Designing a minibinder for F420-non-reducing hydrogenase subunit D

The target was F420-non-reducing hydrogenase iron-sulfur subunit D from Archaeoglobus profundus.

Target sequence: MSEEWEPNIVCIACNWCTYQAADMAGSLRYSYPPTVKVVRVPCSGRVEPEFIVEALTNGADGVIVGGCHLGDCHYKEGNYKALRRFKLLHKLLTELGIEPERVRLEWISGSEGLKFAEVMTEFDATIRKLGPFKFER

Starting binder sequence: MRVTVFINREIRRPAVLIEDDDPDDDSMSLYAGPLGTLVARDEDGRLRAIVRVDGNDVWVTDANGNVYHATVDPEEDIAIARINIPPQ

A model of the two together, with the target as the first chain:
Amino acid sequence: MSEEWEPNIVCIACNWCTYQAADMAGSLRYSYPPTVKVVRVPCSGRVEPEFIVEALTNGADGVIVGGCHLGDCHYKEGNYKALRRFKLLHKLLTELGIEPERVRLEWISGSEGLKFAEVMTEFDATIRKLGPFKFER
Amino acid sequence: MRVTVFINREIRRPAVLIEDDDPDDDSMSLYAGPLGTLVARDEDGRLRAIVRVDGNDVWVTDANGNVYHATVDPEEDIAIARINIPPQ
Repeated sequence: MSEEWEPNIVCIACNWCTYQAADMAGSLRYSYPPTVKVVRVPCSGRVEPEFIVEALTNGADGVIVGGCHLGDCHYKEGNYKALRRFKLLHKLLTELGIEPERVRLEWISGSEGLKFAEVMTEFDATIRKLGPFKFER
Repeated sequence: MRVTVFINREIRRPAVLIEDDDPDDDSMSLYAGPLGTLVARDEDGRLRAIVRVDGNDVWVTDANGNVYHATVDPEEDIAIARINIPPQ
């Protein structure tokens, strides 16, 4: 009853891992919040920082990037690149006055449909605690 | 070289990401500073770029003196300009 707002969450999912986990969660009826919108990408290492910032400025309240476990990436080096860029992204968000908790990187393999559902539920709760992005200026 | 300029209009503070095009080299660097002109140098002190933000105009000067220009949407809370500088 305290809020009428619903979070808008974008999950950027690696084709080889997390996107398959999202499909598995749906097929196995592992519930995750309807506020999460899954977008497929070839590799988490190809997720550009400006793309994440654009998502936040165009209506997203949170962005979560799902990649392969370290060492398991189909492209071998893509998830290490994602990790390095993610650390820099948190500094960028801080410089821009954005709560770093609005952007999260997770390692979720294709067989981990339950982990996908649990992580999305946890992230949804985090975003609800933070509130809408910049709606109260 | 790719230069991405982010401007939070509420706090009027630019942040600049610069990345070379080499996929084997993690060259992405973050530069931030007060509104106006931001000078980006590498770890050896060599000039990478000069970024000037003037209202809705973003100007980037590379190490060779070439000047590039982009405009940003004045209605965006965080404006983004992307400038691709070809290899020389």

All structures here were predicted, and every verdict on binding was computed from their interfaces rather than measured.

1. As a result of E19→Y, predicted affinity increased over the starting design. On the binder's second strand, E19 had formed a salt bridge with target R85 but sat close to the negative charge of target E48. Tyrosine gave up the bridge and hydrogen-bonded to target E50, while binder I11 settled against target L96. A neutral hydrogen-bond donor may have suited this acidic patch. The variant became the reference, the best design so far and the base for further mutations.

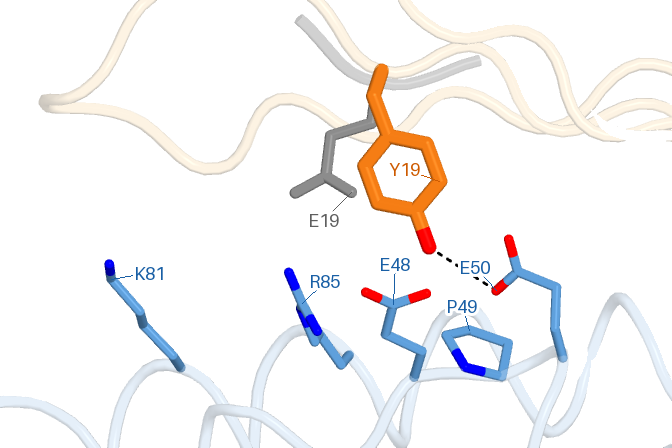
E19→Y, with the old side chain in gray, the new one in orange, and target E48, P49, E50, K81 and R85 in blue. Dashes in these pictures mark polar contacts in a single prediction; only those that persist from model to model count as bonds in the text.

2. After D77→V, the binder was predicted to hold the target far more tightly than the reference did. Both residues at this loop position lay against target F135, but a nonpolar valine probably made a better neighbour for the aromatic ring than a charged aspartate. Binder R13 also gained a hydrogen bond to the backbone of target E95. This became the new reference.

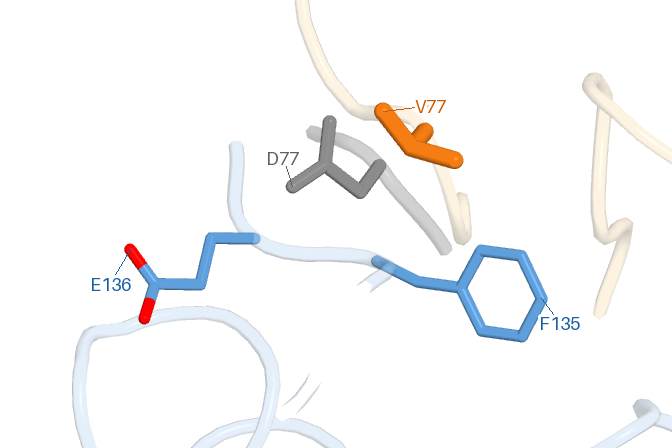
D77→V beside target F135 and E136.

3. The call for T4→I was that modelled binding stayed flat. On the first strand, threonine had both touched target E50 and hydrogen-bonded to it, whereas isoleucine only touched it. Binder R2 picked up a salt bridge to the same glutamate, perhaps compensating. The reference stood.

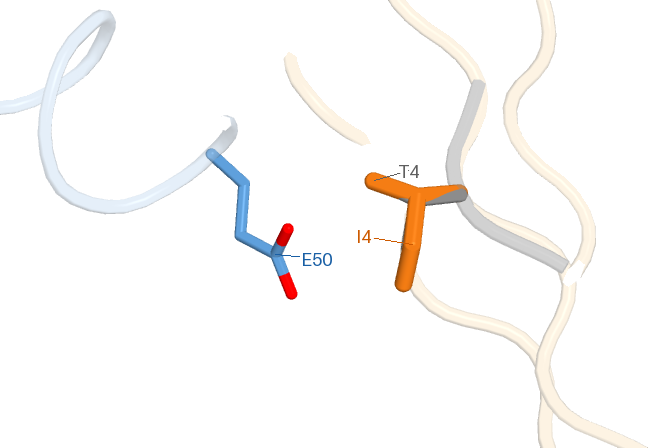
T4→I beside target E50.

4. Swapping in I78→L left a slightly weaker predicted binder, which was set aside. From the eighth strand, isoleucine had rested on target T57, I98 and F135. Leucine traded target I98 for V53 and L96, and binder I80 lost its own contact with target V53. Since both side chains are hydrophobic and equal in size, the small cost probably came from shape.

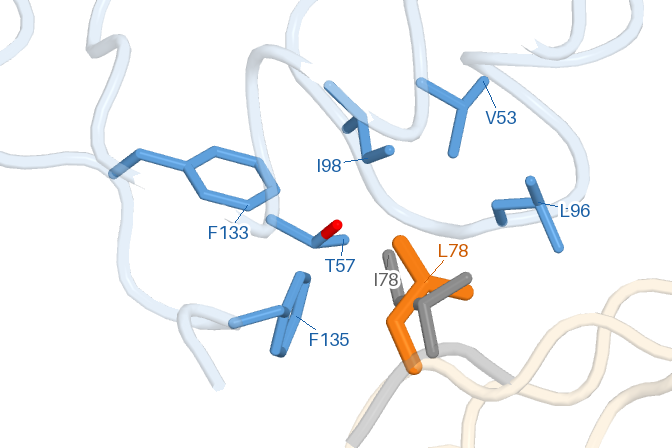
I78→L among target V53, T57, L96, I98, F133 and F135.

5. With F6→I in place, the binder plausibly bound about the same, according to the prediction. Isoleucine reached the same target residues from the first strand as phenylalanine had: E50, V53, L92 and L96. This suggested that the patch needed hydrophobic cover but not necessarily a ring. The reference kept F6.

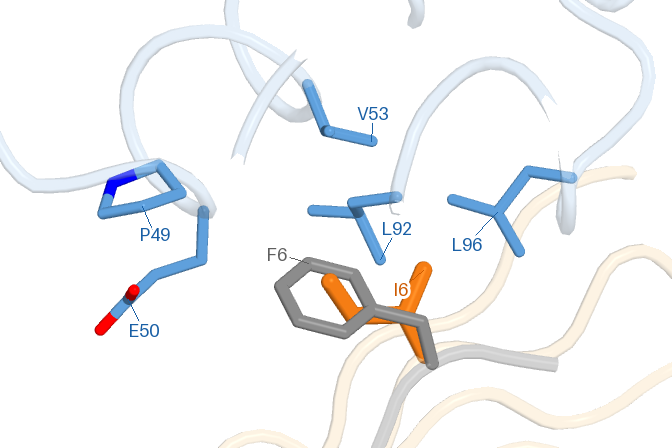
F6→I facing target P49, E50, V53, L92 and L96.

6. Taken alone, V77→I gave a variant that, as modelled, may well have bound as tightly as the reference. Isoleucine stayed on target F135 and added packing and a backbone hydrogen bond with target R137, but binder R13 lost its polar links to target E95. The larger side chain brought no net benefit, so valine stayed.

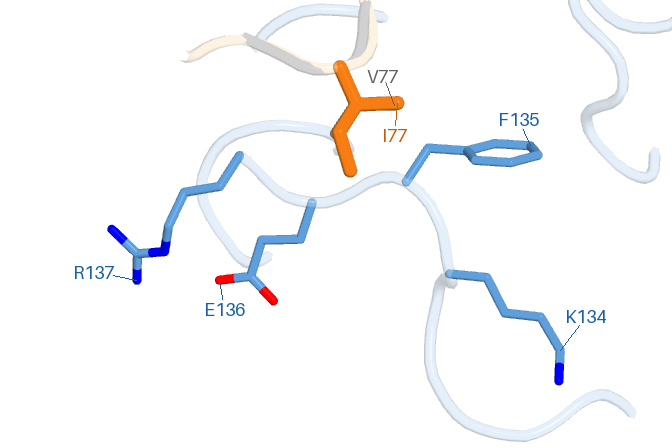
V77→I alongside target K134, F135, E136 and R137.

7. As a result of I11→L/S27→D/E76→Q/I78→W, predicted affinity fell sharply. Binder L11 only grazed target L96, where isoleucine had packed, and binder Q76 lost the salt bridge to target R137. Binder position 27 had no lasting contact either way. The tryptophan extended its reach to target L96 and F133, though touching more residues need not mean fitting better. No single mutation could be blamed, and all were dropped.

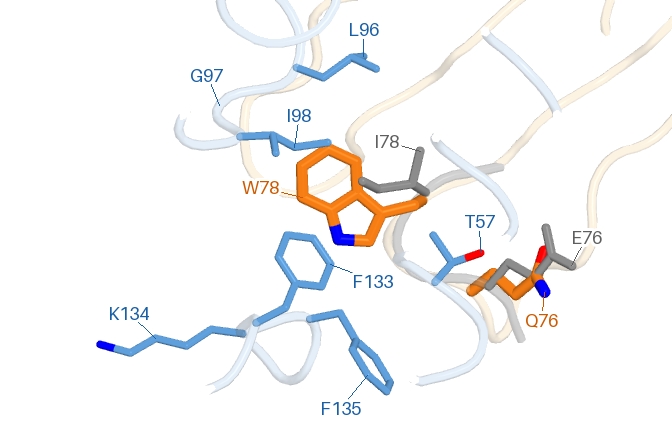
I78→W and E76→Q near target T57, L96, I98, F133 and F135.

8. After R13→K, the binder was expected to hold on about as tightly as the reference. Lysine preserved the salt bridge from the second strand to target E95, while losing arginine's packing and backbone hydrogen bond there. A positive charge seemed to be enough, and the reference was unchanged.

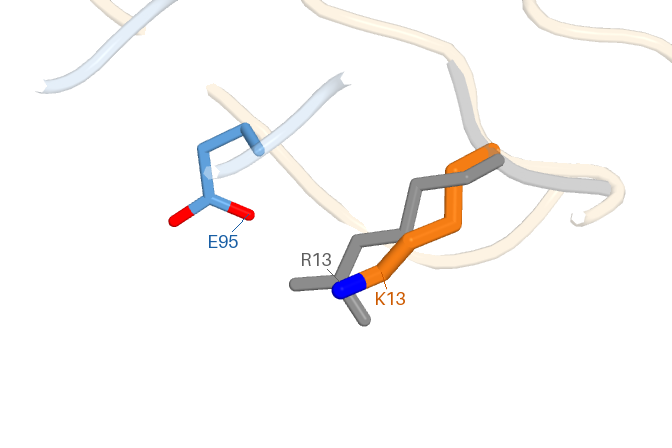
R13→K opposite target E95.

9. For T4→I/P14→M/Y19→E/E76→R, computed binding was up. In the binder's loop, R76 gave up the salt bridge to target R137 but still lay against it, and made new hydrogen bonds to target N58 and the backbone of T57. Neighbouring binder V77 gained a backbone hydrogen bond with target R137. Binder I4, neutral when tried alone, rested on target E50, and binder M14 made no regular contact. Binder E19 undid the first mutation, restoring the bridge to target R85 and the like charge near E48. Position 76 was thus a likely contributor, but it was not tested alone. All four mutations entered the new reference.

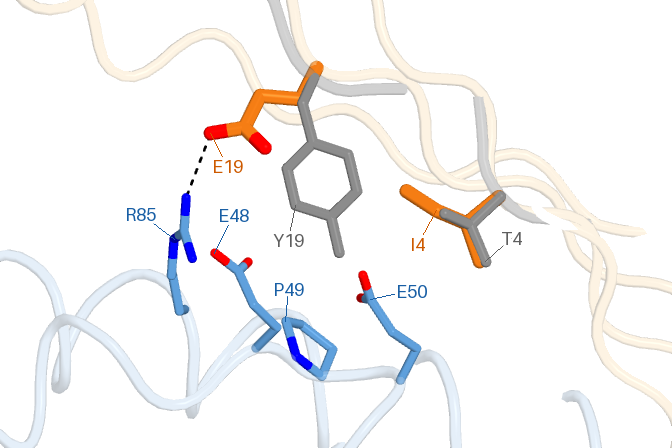
Y19→E and T4→I near target E48, P49, E50 and R85.

10. Swapping in F6→V/L30→F/R76→D/I80→R left a weaker binder in the prediction. The small V6 retained only L96 of its target partners, and binder D76 lost the hydrogen bonds to target T57 and N58. On the third strand, binder F30 exchanged target L88 for E95, while binder R80 added a salt bridge to target E54. The losses apparently outweighed the gains, and the set was discarded.

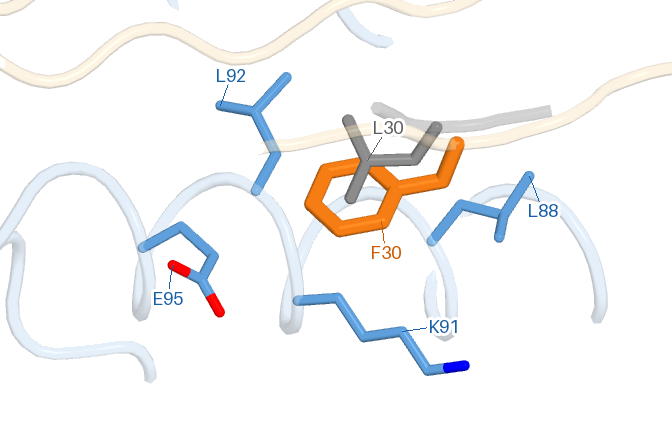
L30→F against target L88, K91, L92 and E95.

11. With L17→W in place, modelled binding was plausibly unchanged. On the second strand, leucine had touched target P49 and L88, and tryptophan added target R85, L89 and L92. Meanwhile binder M28 lost contact with target P49. There seemed to be room for a large ring but no reward for it, so leucine remained.

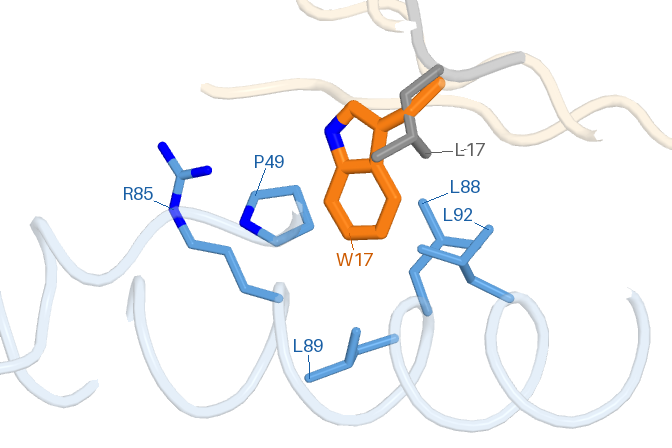
L17→W among target P49, R85, L88, L89 and L92.

12. On its own, I4→D gave a variant that may well have matched the reference in predicted affinity. Aspartate stopped packing against target E50 and put a negative charge near target E48, and binder R2 lost its bridge to target E50. These unfavourable-looking changes did not explain the even result. The mutation was not kept.

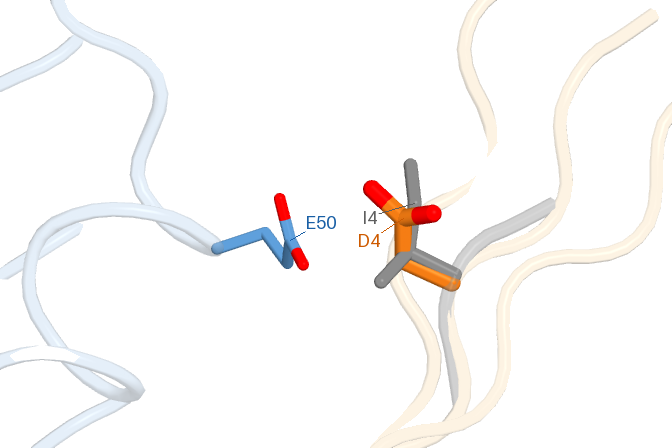
I4→D beside target E50.

13. Following M28→Y, predicted affinity held. Tyrosine kept this loop position's contacts with target P49 and L88 and added hydrogen bonds to target E48 and R85. Such bonds often gain little because they replace bonds to water, and here binder R76 and V77 also lost contacts with target R137. Methionine was retained.

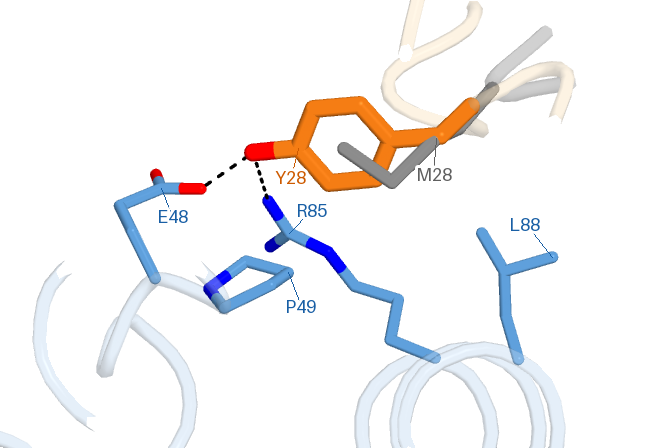
M28→Y near target E48, P49, R85 and L88.

14. After I4→T/E75→S/V77→P/R82→T, the modelled binder held on far more loosely than the reference. Proline, which has no backbone NH, still touched target F135 but lacked the backbone hydrogen bond with target R137. On the eighth strand, binder T82 lost the salt bridge to target E54. Binder T4 only skimmed target E50, and binder S75 lost an already marginal contact. The changes at 77 and 82 were reasonable suspects, though neither was isolated, and the reference stayed.

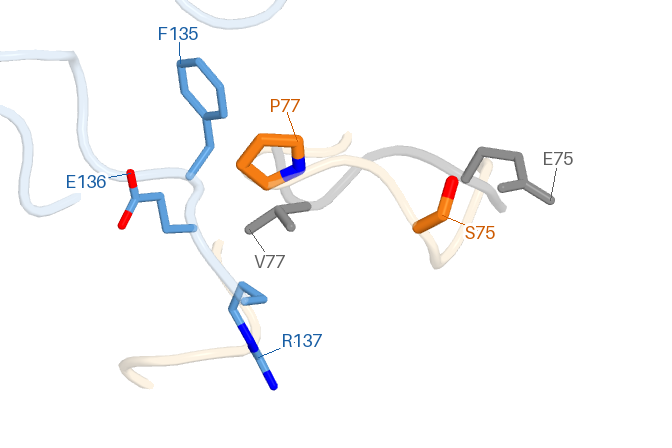
V77→P and E75→S alongside target F135, E136 and R137.

15. The call for F6→V/N8→F/A15→I/A32→H was that predicted binding dropped steeply. The binder could no longer be placed on the target with confidence, so there were no new contacts to interpret. In the reference, binder F6, N8 and, faintly, A15 had all met target L96, with binder A32 against target E95. Remodelling so much around the end of one target helix may have spoiled the fit. Nothing was carried forward.

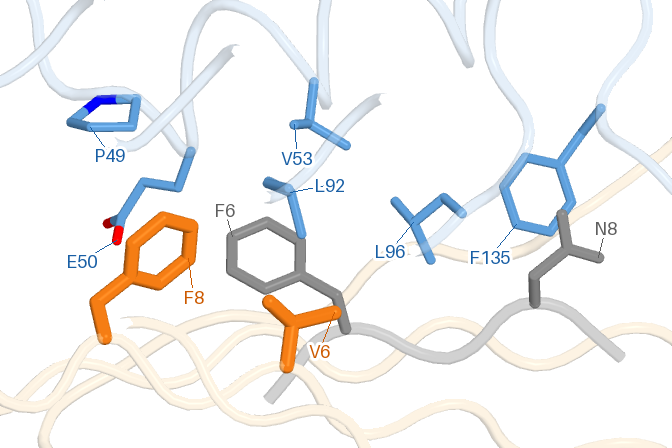
F6→V and N8→F with target P49, E50, V53, L92, L96 and F135.

16. Swapping in I4→T/E10→R/E19→R/A40→V left an equally good predicted binder. Binder R19 formed salt bridges with target E48 and E50, but binder R2 lost its bridges to those same residues, so one arginine may simply have replaced another. Binder R10 stayed on target F135 and added a hydrogen bond to the backbone of K134. Binder T4 still touched target E50, and position 40 remained off the interface. The reference was kept.

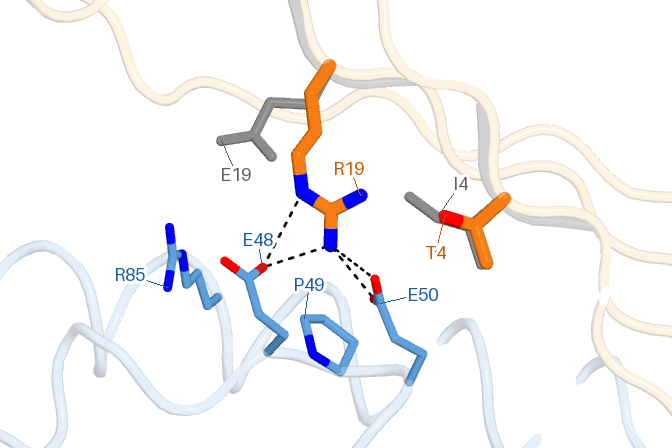
E19→R and I4→T near target E48, P49, E50 and R85.

17. With N8→V in place, the prediction pointed to far worse binding, and no reliable arrangement of the complex emerged. On the first strand, asparagine had hydrogen-bonded to the backbone of target L96, which a valine side chain cannot do. Because this mutation came alone, it suggested that the bond helped fix the binder's position. It was rejected.

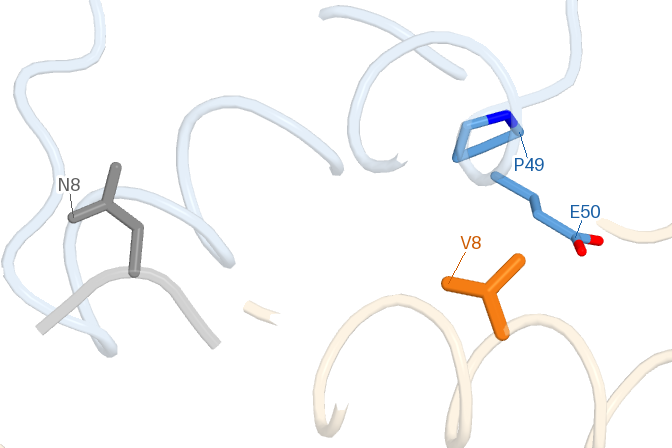
N8→V with target P49 and E50, the old binder superimposed on the new pose.

18. Taken together, T61→F/V77→P/I80→S/R82→D may well have bound less tightly than the reference, going by the prediction. Proline again lacked the backbone bond with target R137. Binder S80 lost the packing against target V53 and E54, and binder D82 exchanged a salt bridge to target E54 for a like charge near E50. Binder position 61 made no lasting contact before or after. Several changes could have contributed, and none was adopted.

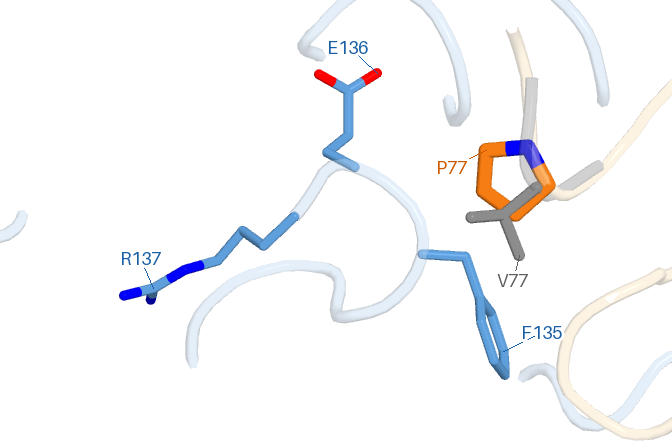
V77→P beside target F135, E136 and R137.

The best design overall was variant 9, predicted to bind far better than the start and with a confidently modelled interface. It differed from the starting binder by T4→I/P14→M/E76→R/D77→V.

Final binder sequence: MRVIVFINREIRRMAVLIEDDDPDDDSMSLYAGPLGTLVARDEDGRLRAIVRVDGNDVWVTDANGNVYHATVDPERVIAIARINIPPQ

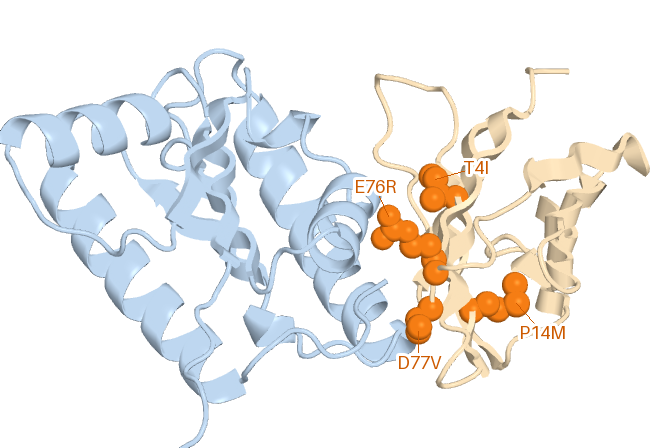
The final complex, with the target in pale blue, the binder in pale orange and the side chains that differ from the start as orange spheres.

The predictions favoured a hydrophobic binder face with a few well-placed polar groups. The clearest evidence from single mutations was for asparagine at binder position 8, bonded to the backbone of target L96, and valine or isoleucine at 77, against target F135. Binder F6, L17, L30, I78 and I80 covered the nonpolar surface around target P49, V53, L88, L92, L96 and I98. Isoleucine served equally well at 6, as did tryptophan at 17, while 78 slightly preferred isoleucine to leucine.

Around that face, the favoured design set positive residues at binder 2, 13 and 82 against the target's glutamates, and binder R76 reached target T57 and N58, although their individual worth was not established. Binder position 4 was tolerant, 19 showed no consistent preference, and extra contacts at 17 or 28 brought no predicted gain. The clearest thing to avoid was a nonpolar replacement for binder N8. On the weaker evidence of combined mutations, the predictions also disfavoured valine at 6, proline at 77, tryptophan at 78 and the loss of arginine at 76 or 82.